The target is a DUF2441 domain-containing protein from Hymenobacter.

Target sequence: MGFPLKDITIYHEGEIIVDAPMYWEFRTKANFIADFYHDRMGGYKPPKTGRICIRFVERTNCRNSHYFGSICTSEITIDANTYLNLTEAQKSRYILDLLHTSIIDLADVYNWEKKYFQDAYDYIIQSDFQFRRKYSSKQSPGRKHTACVVLEKTETQAALRVLITGESRVDKVILEKKNWYWWDSTYKLAKQCKWLDNHSFGFAKDGKKCCLSIVSEEVTNDFEFGERDF

Starting minibinder: MSFEEEMKEEINRRYAKNPKKYKVGLEAMEFGKDNPKASGKEAQKYIKKLMKESGVTDYHAIDWFLEFMETFRDEEFDED

Predicted starting complex, target first:
Amino acid sequence: MGFPLKDITIYHEGEIIVDAPMYWEFRTKANFIADFYHDRMGGYKPPKTGRICIRFVERTNCRNSHYFGSICTSEITIDANTYLNLTEAQKSRYILDLLHTSIIDLADVYNWEKKYFQDAYDYIIQSDFQFRRKYSSKQSPGRKHTACVVLEKTETQAALRVLITGESRVDKVILEKKNWYWWDSTYKLAKQCKWLDNHSFGFAKDGKKCCLSIVSEEVTNDFEFGERDF
Amino acid sequence: MSFEEEMKEEINRRYAKNPKKYKVGLEAMEFGKDNPKASGKEAQKYIKKLMKESGVTDYHAIDWFLEFMETFRDEEFDED
Repeated sequence: MGFPLKDITIYHEGEIIVDAPMYWEFRTKANFIADFYHDRMGGYKPPKTGRICIRFVERTNCRNSHYFGSICTSEITIDANTYLNLTEAQKSRYILDLLHTSIIDLADVYNWEKKYFQDAYDYIIQSDFQFRRKYSSKQSPGRKHTACVVLEKTETQAALRVLITGESRVDKVILEKKNWYWWDSTYKLAKQCKWLDNHSFGFAKDGKKCCLSIVSEEVTNDFEFGERDF
Repeated sequence: MSFEEEMKEEINRRYAKNPKKYKVGLEAMEFGKDNPKASGKEAQKYIKKLMKESGVTDYHAIDWFLEFMETFRDEEFDED
């Protein structure tokens, strides 16, 4: 399923969170949280809005929200010194709270439906920031096995896990992408997973495969997915 | 007003007082417009080249310039 809203992105502006290790730590958390939030909005698309871009700014005077094209952009103040002294879990919660606050404010300004955003926020809290999306189970052609794919994400990794049950049980990760980004292909690849024959489950494109065999219990992956460095 | 004109106004609003960033922003936008099917790897390589040529070293700028490119990208699968 494609999302009607293309994405939600978080950017940063300031002079405190600037050195590469600090900035990259923030960026990977923000990217993960924005992607997770977007995933859990139930496919809601705010009127006339194709993307939501939230700028976390270290200054206290924030510019008013505005559009350029279909991109809705807004600013919200981050207390960088407070943020940097938080634990990892507290940093993730801090980012989520700023994102959510900013989006709810946008919903008030532009008369968006808040329920979808609140549902996303509540889900992330309930799941303790654990992204795990299970796709529909699919029965093998011979009807002896059932497979499903689970998309698992962390701040630095997106993985497709395949669980096969029935006459045998196999549970393996078939694909890992490190340093993933919000436009990554794993959502589409998860949806494309199917039985390729009676004993292999995964996806294929242009003569290449990424799949799990119930016979060998081994993964085949003919693809070379690029790593994103920012 | 066209979307391109709106993007140019946004780039100006943000970078009018920084000619190096202004130039990189406009060139990133034009690359995205002319190359809607560029891979993520090609886009990163192009941005790094522009930053090197212009002398822009601000690490935050990479994300912002990618956004200007991403506005024109096809929604299709992005892999190398």

All structures here are computed, as is each verdict on whether a substitution strengthens, weakens or maintains binding; none is measured.

## Variant 1: E6D, R13F

With E6D and R13F in the binder's first helix, predicted binding is far weaker. In the parent sequence, E6 hydrogen-bonds to the target's G69 backbone, while R13 lies against target H66 and hydrogen-bonds to it. The variant cannot be placed reliably on the target. Aspartate has less reach and phenylalanine lacks a polar tip, so either could be responsible. Neither is kept.

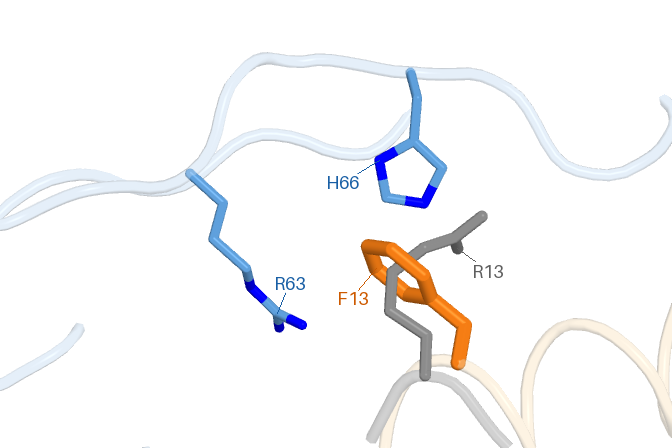
R13F near target R63 and H66, with the old side chain gray, the new one orange and target residues blue. Throughout, dashed lines are the polar contacts of just the one model drawn; some don't hold up in repeat predictions, and the text doesn't count them.

## Variant 2: Q44M

Q44M, in helix 3, is predicted to be neutral and is not adopted. The glutamine rests against target R228 and hydrogen-bonds to the D229 backbone, whereas methionine only grazes D229. Binder R73 picks up target W183 as binder Y59 and W64 lose some packing. The glutamine's hydrogen bond seems dispensable.

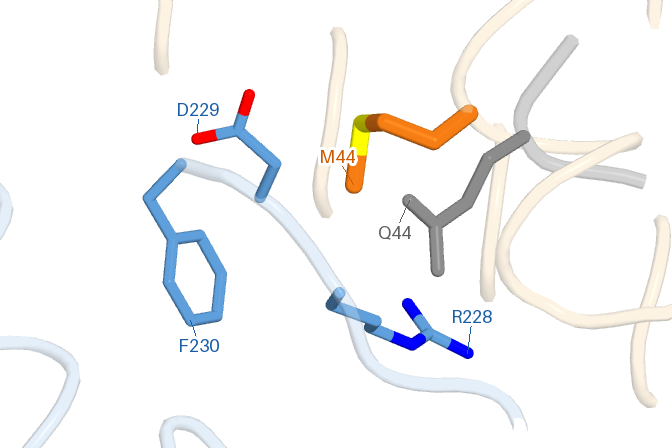
Q44M beside target R228, D229 and F230.

## Variant 3: E10Y, R14D

Together, E10Y and R14D in helix 1 are expected to hurt badly. Binder E10 hydrogen-bonds to target H66 and touches F68, while binder R14 sits near the similarly charged target R55. Aspartate might seem a better partner for R55, but no dependable pose emerges. Disrupting the E10 contacts could explain this, though the substitutions cannot be separated. The parent sequence stays.

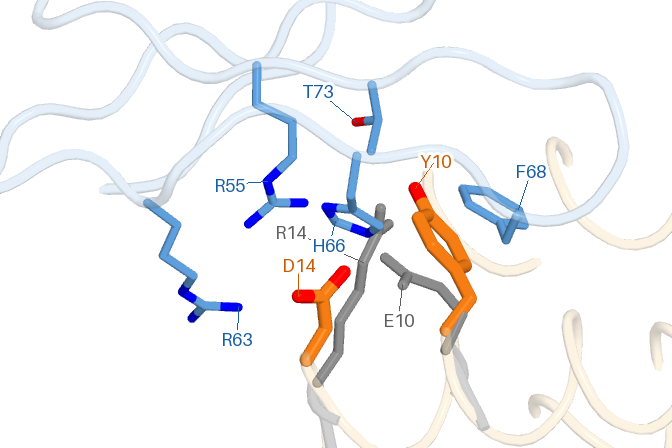
E10Y and R14D laid onto the earlier design's pose, with target R55, R63, H66, F68 and T73.

## Variant 4: Q44M, H60Q, W64Q, T71E

Combining Q44M with H60Q, W64Q and T71E in helix 4 is computed to be favorable. M44 trades target R228 and D229 for W183. Q60 keeps the histidine's contact with target Y23, adds H12 and hydrogen-bonds to the G14 backbone. Q64 still meets target Y11, and hydrogen-bonds to R55 where tryptophan merely leaned on it. E71 retains the threonine's contact with target I71 and adds a salt bridge to R51.

Giving the target's arginines polar partners plausibly helps, but no single substitution can take the credit. All four enter the parent sequence.

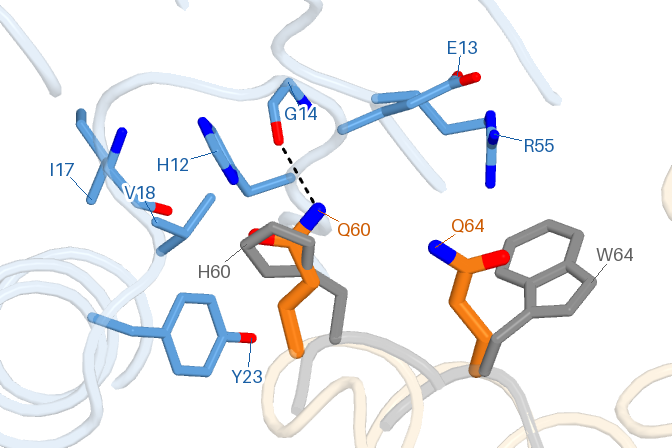
H60Q and W64Q among target H12, E13, G14, I17, V18, Y23 and R55.

## Variant 5: E67W, E75L, E76H

Predicted binding is about unchanged with E67W in helix 4 plus E75L and E76H in the following loop. Binder E67 touches target Y11, and the larger tryptophan also covers R51, F68 and I71. H76 reaches target W183, but L75 gives up the glutamate's salt bridge to target K6. Gains and losses may cancel, and the set is dropped.

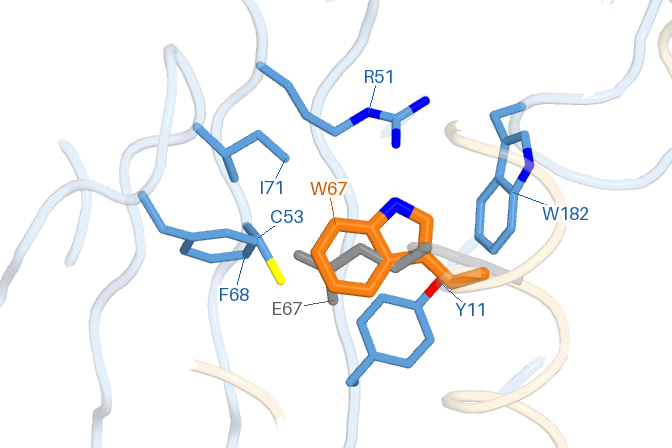
E67W with target Y11, R51, C53, F68, I71 and W182.

## Variant 6: K48D, E75Q

K48D in helix 3 and E75Q in the loop are predicted to be deleterious as a pair. Binder K48 hydrogen-bonds to the target's D229 backbone and lies along F230; aspartate exchanges these for a salt bridge to R228. Q75 loses the bridge to target K6 and only brushes G69 and S70. The new charge pair apparently fails to cover the losses, and neither substitution is retained.

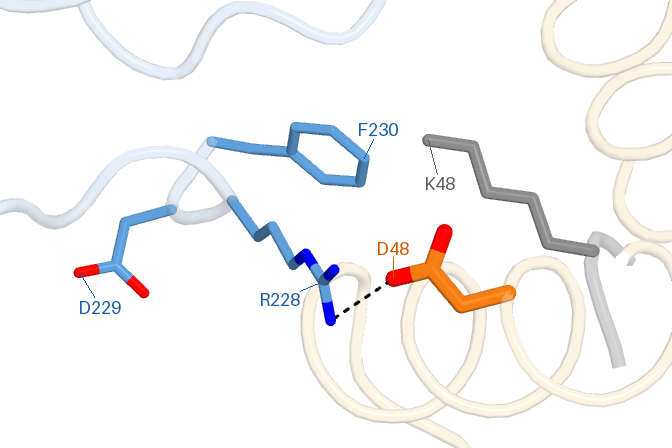
K48D near target R228, D229 and F230.

## Variant 7: G40K, K48E, Y59P

Predicted binding weakens with G40K and K48E in helix 3 and Y59P in helix 4. K40 makes fuller contact with target W183 than glycine does. E48 pairs with target R228 in place of D229 and F230, and P59 keeps Y23 while swapping A20 and F230 for W24. The pose shifts, and binder E71 loses its packing against target R51. An acid at 48 again accompanies a setback, without being isolated. The parent sequence stands.

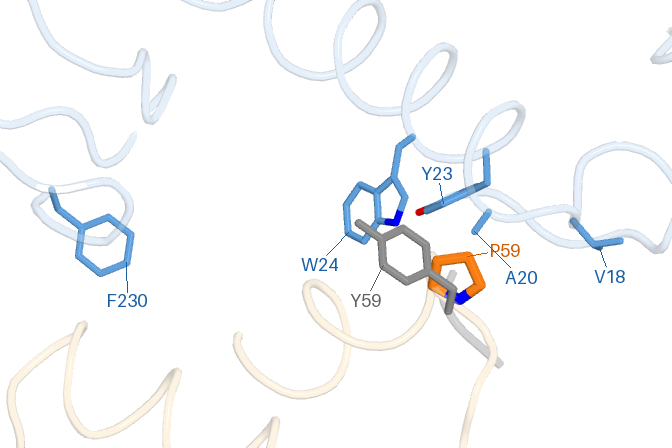
Y59P with target V18, A20, Y23, W24 and F230.

## Variant 8: F3I, E6Q, G40K

F3I and E6Q in helix 1, together with G40K, are expected to help. I3 has less contact with target G69 than phenylalanine does. Q6 preserves the hydrogen bond to the G69 backbone and adds packing against F68, while K40 settles against target W183, an aromatic surface that suits lysine's long chain.

Binder E67 gains target F68 and I71, although binder Y59 and Q60 shed some contacts. A closer fit around F68 may explain the gain. All three are carried forward.

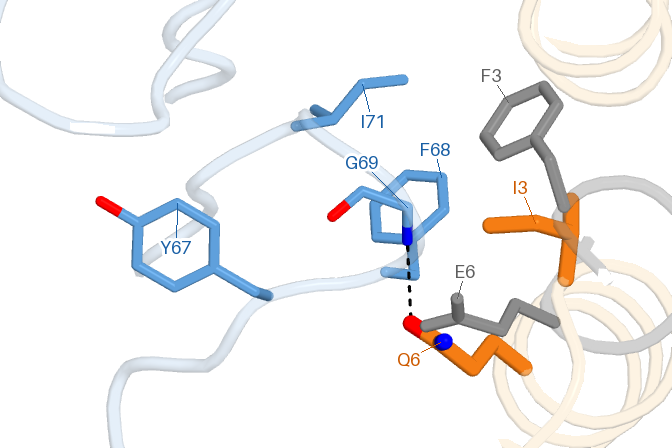
E6Q and F3I beside target Y67, F68, G69 and I71.

## Variant 9: R14Y, Q64M

R14Y with Q64M is computed to be unfavorable and is discarded. Tyrosine removes the like-charge pairing with target R55 while still touching it, contacts R63 and hydrogen-bonds to the target's E75. Methionine keeps target Y11 but loses the glutamine's hydrogen bond to R55, and binder E67 slips off target F68. These losses may outweigh what tyrosine offers.

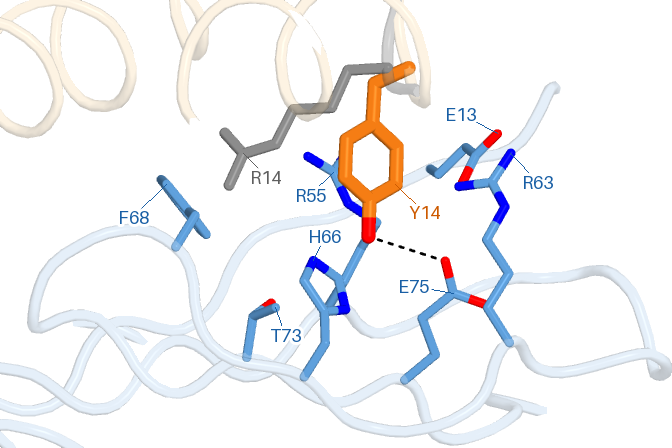
R14Y with target E13, R55, R63, H66, F68, T73 and E75.

## Variant 10: Y59P

On its own, Y59P leaves predicted binding much the same and is not kept. The tyrosine contacts target F230, while proline lies against Y23 and W24. Proline is often tolerated near the start of a helix, as here. This points toward K48E as the trouble in variant 7, although the parent sequence has since changed.

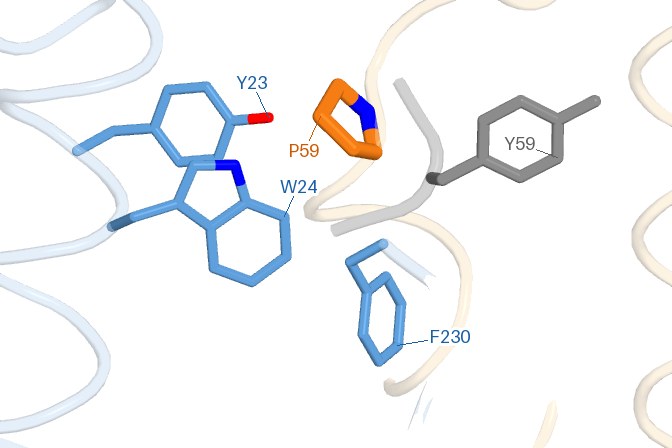
Y59P near target Y23, W24 and F230.

## Variant 11: M7Y

Predicted binding is stronger with M7Y in helix 1. Both side chains contact target F68, so the contacts alone do not explain the gain. A rigid aromatic ring may fit that phenylalanine better than flexible methionine does. Y7 joins the parent sequence.

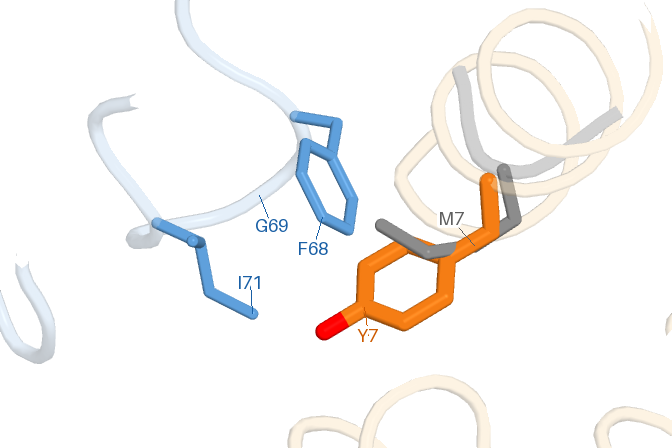
M7Y beside target F68, G69 and I71.

## Variant 12: I62F

I62F in helix 4 is predicted to be neutral. Isoleucine touches target F230, and phenylalanine meets Y181 instead. Binder Y59 regains target Y23, but binder K40 leaves W183 and binder E67 loses a salt bridge to R51. The larger side chain seems only to redistribute contacts, so I62 stays.

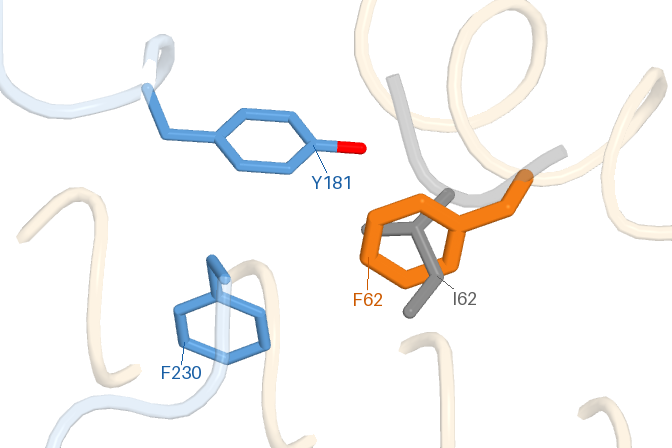
I62F with target Y181 and F230.

## Variant 13: Q6L, R13M, E76R, D78F

Q6L and R13M in helix 1, with E76R and D78F in the loop, are computed to be highly unfavorable. In the parent sequence, Q6 hydrogen-bonds to the target's G69 backbone and R13 engages target R63 and H66. E76 touches target K6, and D78 is only marginally involved. The variant has no trustworthy pose and is dropped. As in variant 1, positions 6 and 13 change together, making their side-chain hydrogen bonds likely suspects.

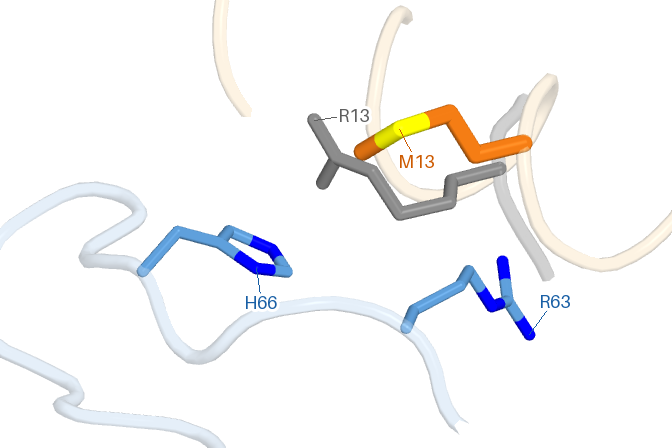
R13M near target R63 and H66.

## Variant 14: E10K, F77L, E79R

Predicted binding falls sharply with E10K and the loop substitutions F77L and E79R. Binder E10 normally engages target H66 and F68, F77 just skims W183, and E79 forms salt bridges to K177 and R228. The model finds no convincing placement for the variant. Either charge reversal could be costly, though E10 is also replaced in the similarly poor variant 3. None is kept.

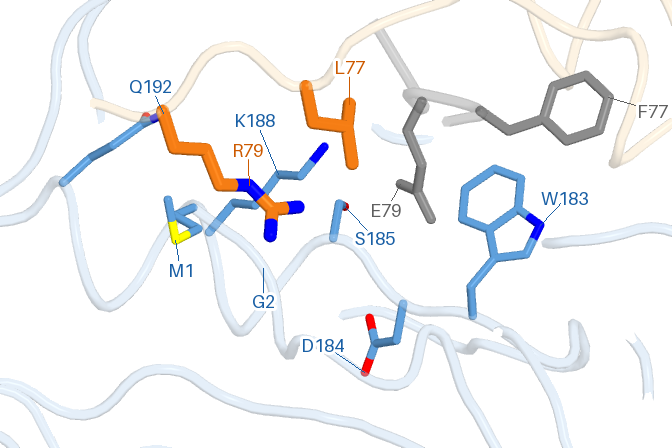
E79R and F77L laid onto the earlier design's pose, with target M1, G2, W183, D184, S185, K188 and Q192.

## Variant 15: I62V, E71S, E79Q

I62V, E71S and E79Q are together expected to hurt. Valine keeps the isoleucine's contact with target F230. Binder E71 by now hydrogen-bonds to both the backbone and side chain of target S70, which the shorter serine hardly reaches. Q79 touches target K188 but loses the bridges to K177 and R228. Losing either glutamate could account for the decline, and the parent sequence is unchanged.

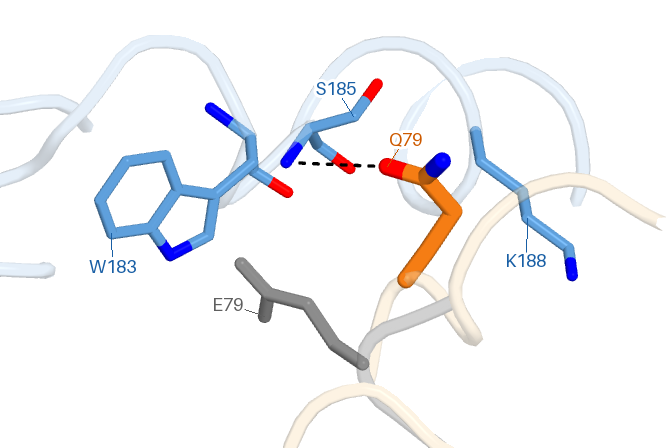
E79Q, with the old binder laid onto the new pose, near target W183, S185 and K188.

## Variant 16: I62F, D74Q

Pairing I62F with the loop substitution D74Q makes little difference to predicted binding. This time phenylalanine contacts target F230, as isoleucine does, while binder D63 loses target W182. Neither residue at 74 holds a lasting target contact. Extra bulk at 62 again shows no benefit, and the pair is set aside.

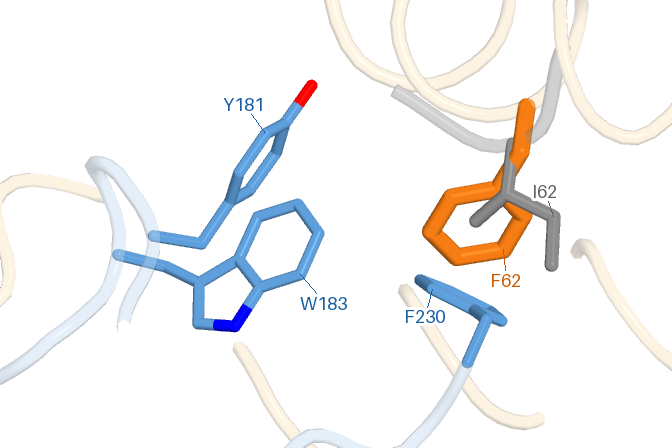
I62F with target Y181, W183 and F230.

## Variant 17: Q6L

Q6L alone is predicted to be strongly deleterious. Glutamine lies against target F68 and hydrogen-bonds to the G69 backbone; leucine cannot form that bond and scarcely touches either residue. Binder E70 also loses its salt bridge to target K6. This substitution may be enough to explain variant 13. Since glutamate and glutamine both serve here, the position seems to need polarity and reach. Q6 remains.

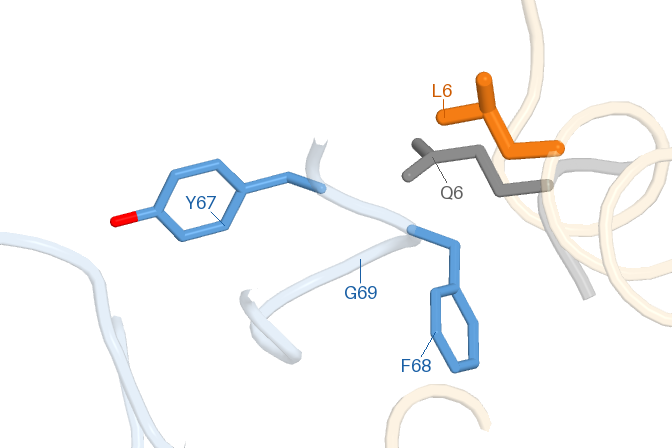
Q6L beside target Y67, F68 and G69.

## Variant 18: D74Q, E75Q

The loop substitutions D74Q and E75Q are predicted to be beneficial, and both are kept. Neither position contacts the target consistently before or after, and binder K48 even loses a salt bridge to target D229, so the contacts offer no explanation. Reduced charge repulsion within this acidic loop is one possibility.

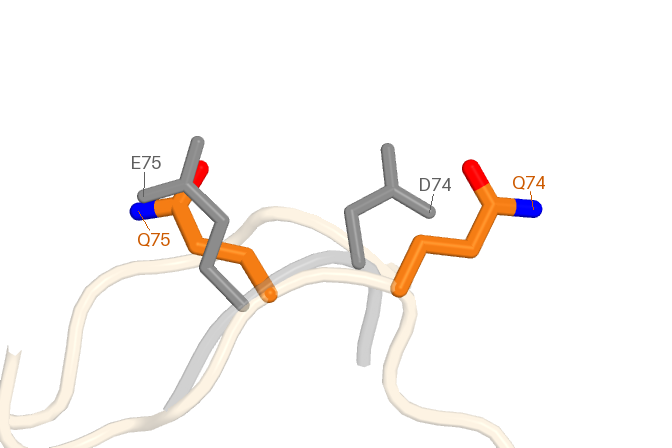
D74Q and E75Q, with no target residue close enough to be drawn.

## What the target favors

Variant 18 is the best design overall, with a confidently modelled interface and far stronger predicted binding than the start. It carries F3I, E6Q, M7Y, G40K, Q44M, H60Q, W64Q, T71E, D74Q and E75Q.

Final sequence: MSIEEQYKEEINRRYAKNPKKYKVGLEAMEFGKDNPKASKKEAMKYIKKLMKESGVTDYQAIDQFLEFMEEFRQQEFDED

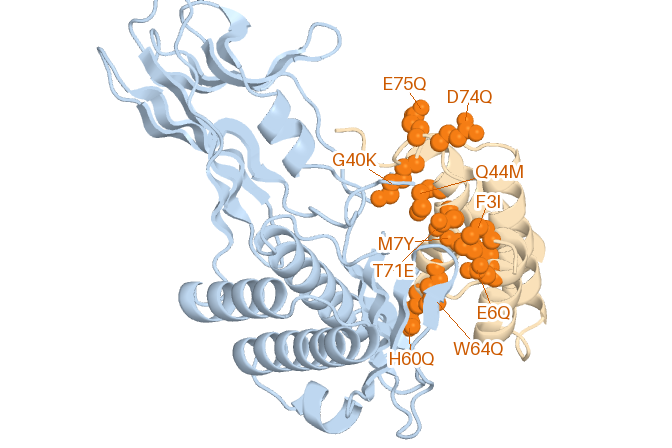
The final complex, target pale blue and binder pale orange, with side chains that differ from the start as orange spheres.

On binder helix 1, the predictions favor a long polar side chain at 6 for the target's G69 backbone and tyrosine at 7 against F68, both supported by single substitutions. E10 and R13, which hydrogen-bond to target H66, look worth preserving, though neither is tested alone.

On helix 4, they favor polar and acidic side chains: Q60 for target H12 and Y23, Q64 for Y11 and R55, D63 for R27, E67 and E70 for R51, and E71 for S70. Binder K40 adds packing against target W183. Positions 59 and 62 appear more forgiving.

Above all, avoid leucine at 6. Shortening 6 or 71, acids at 48, methionine at 64 and replacing E10, R13, R14 or E79 also accompany weaker predicted binding, but only in combinations, so those warnings are less certain.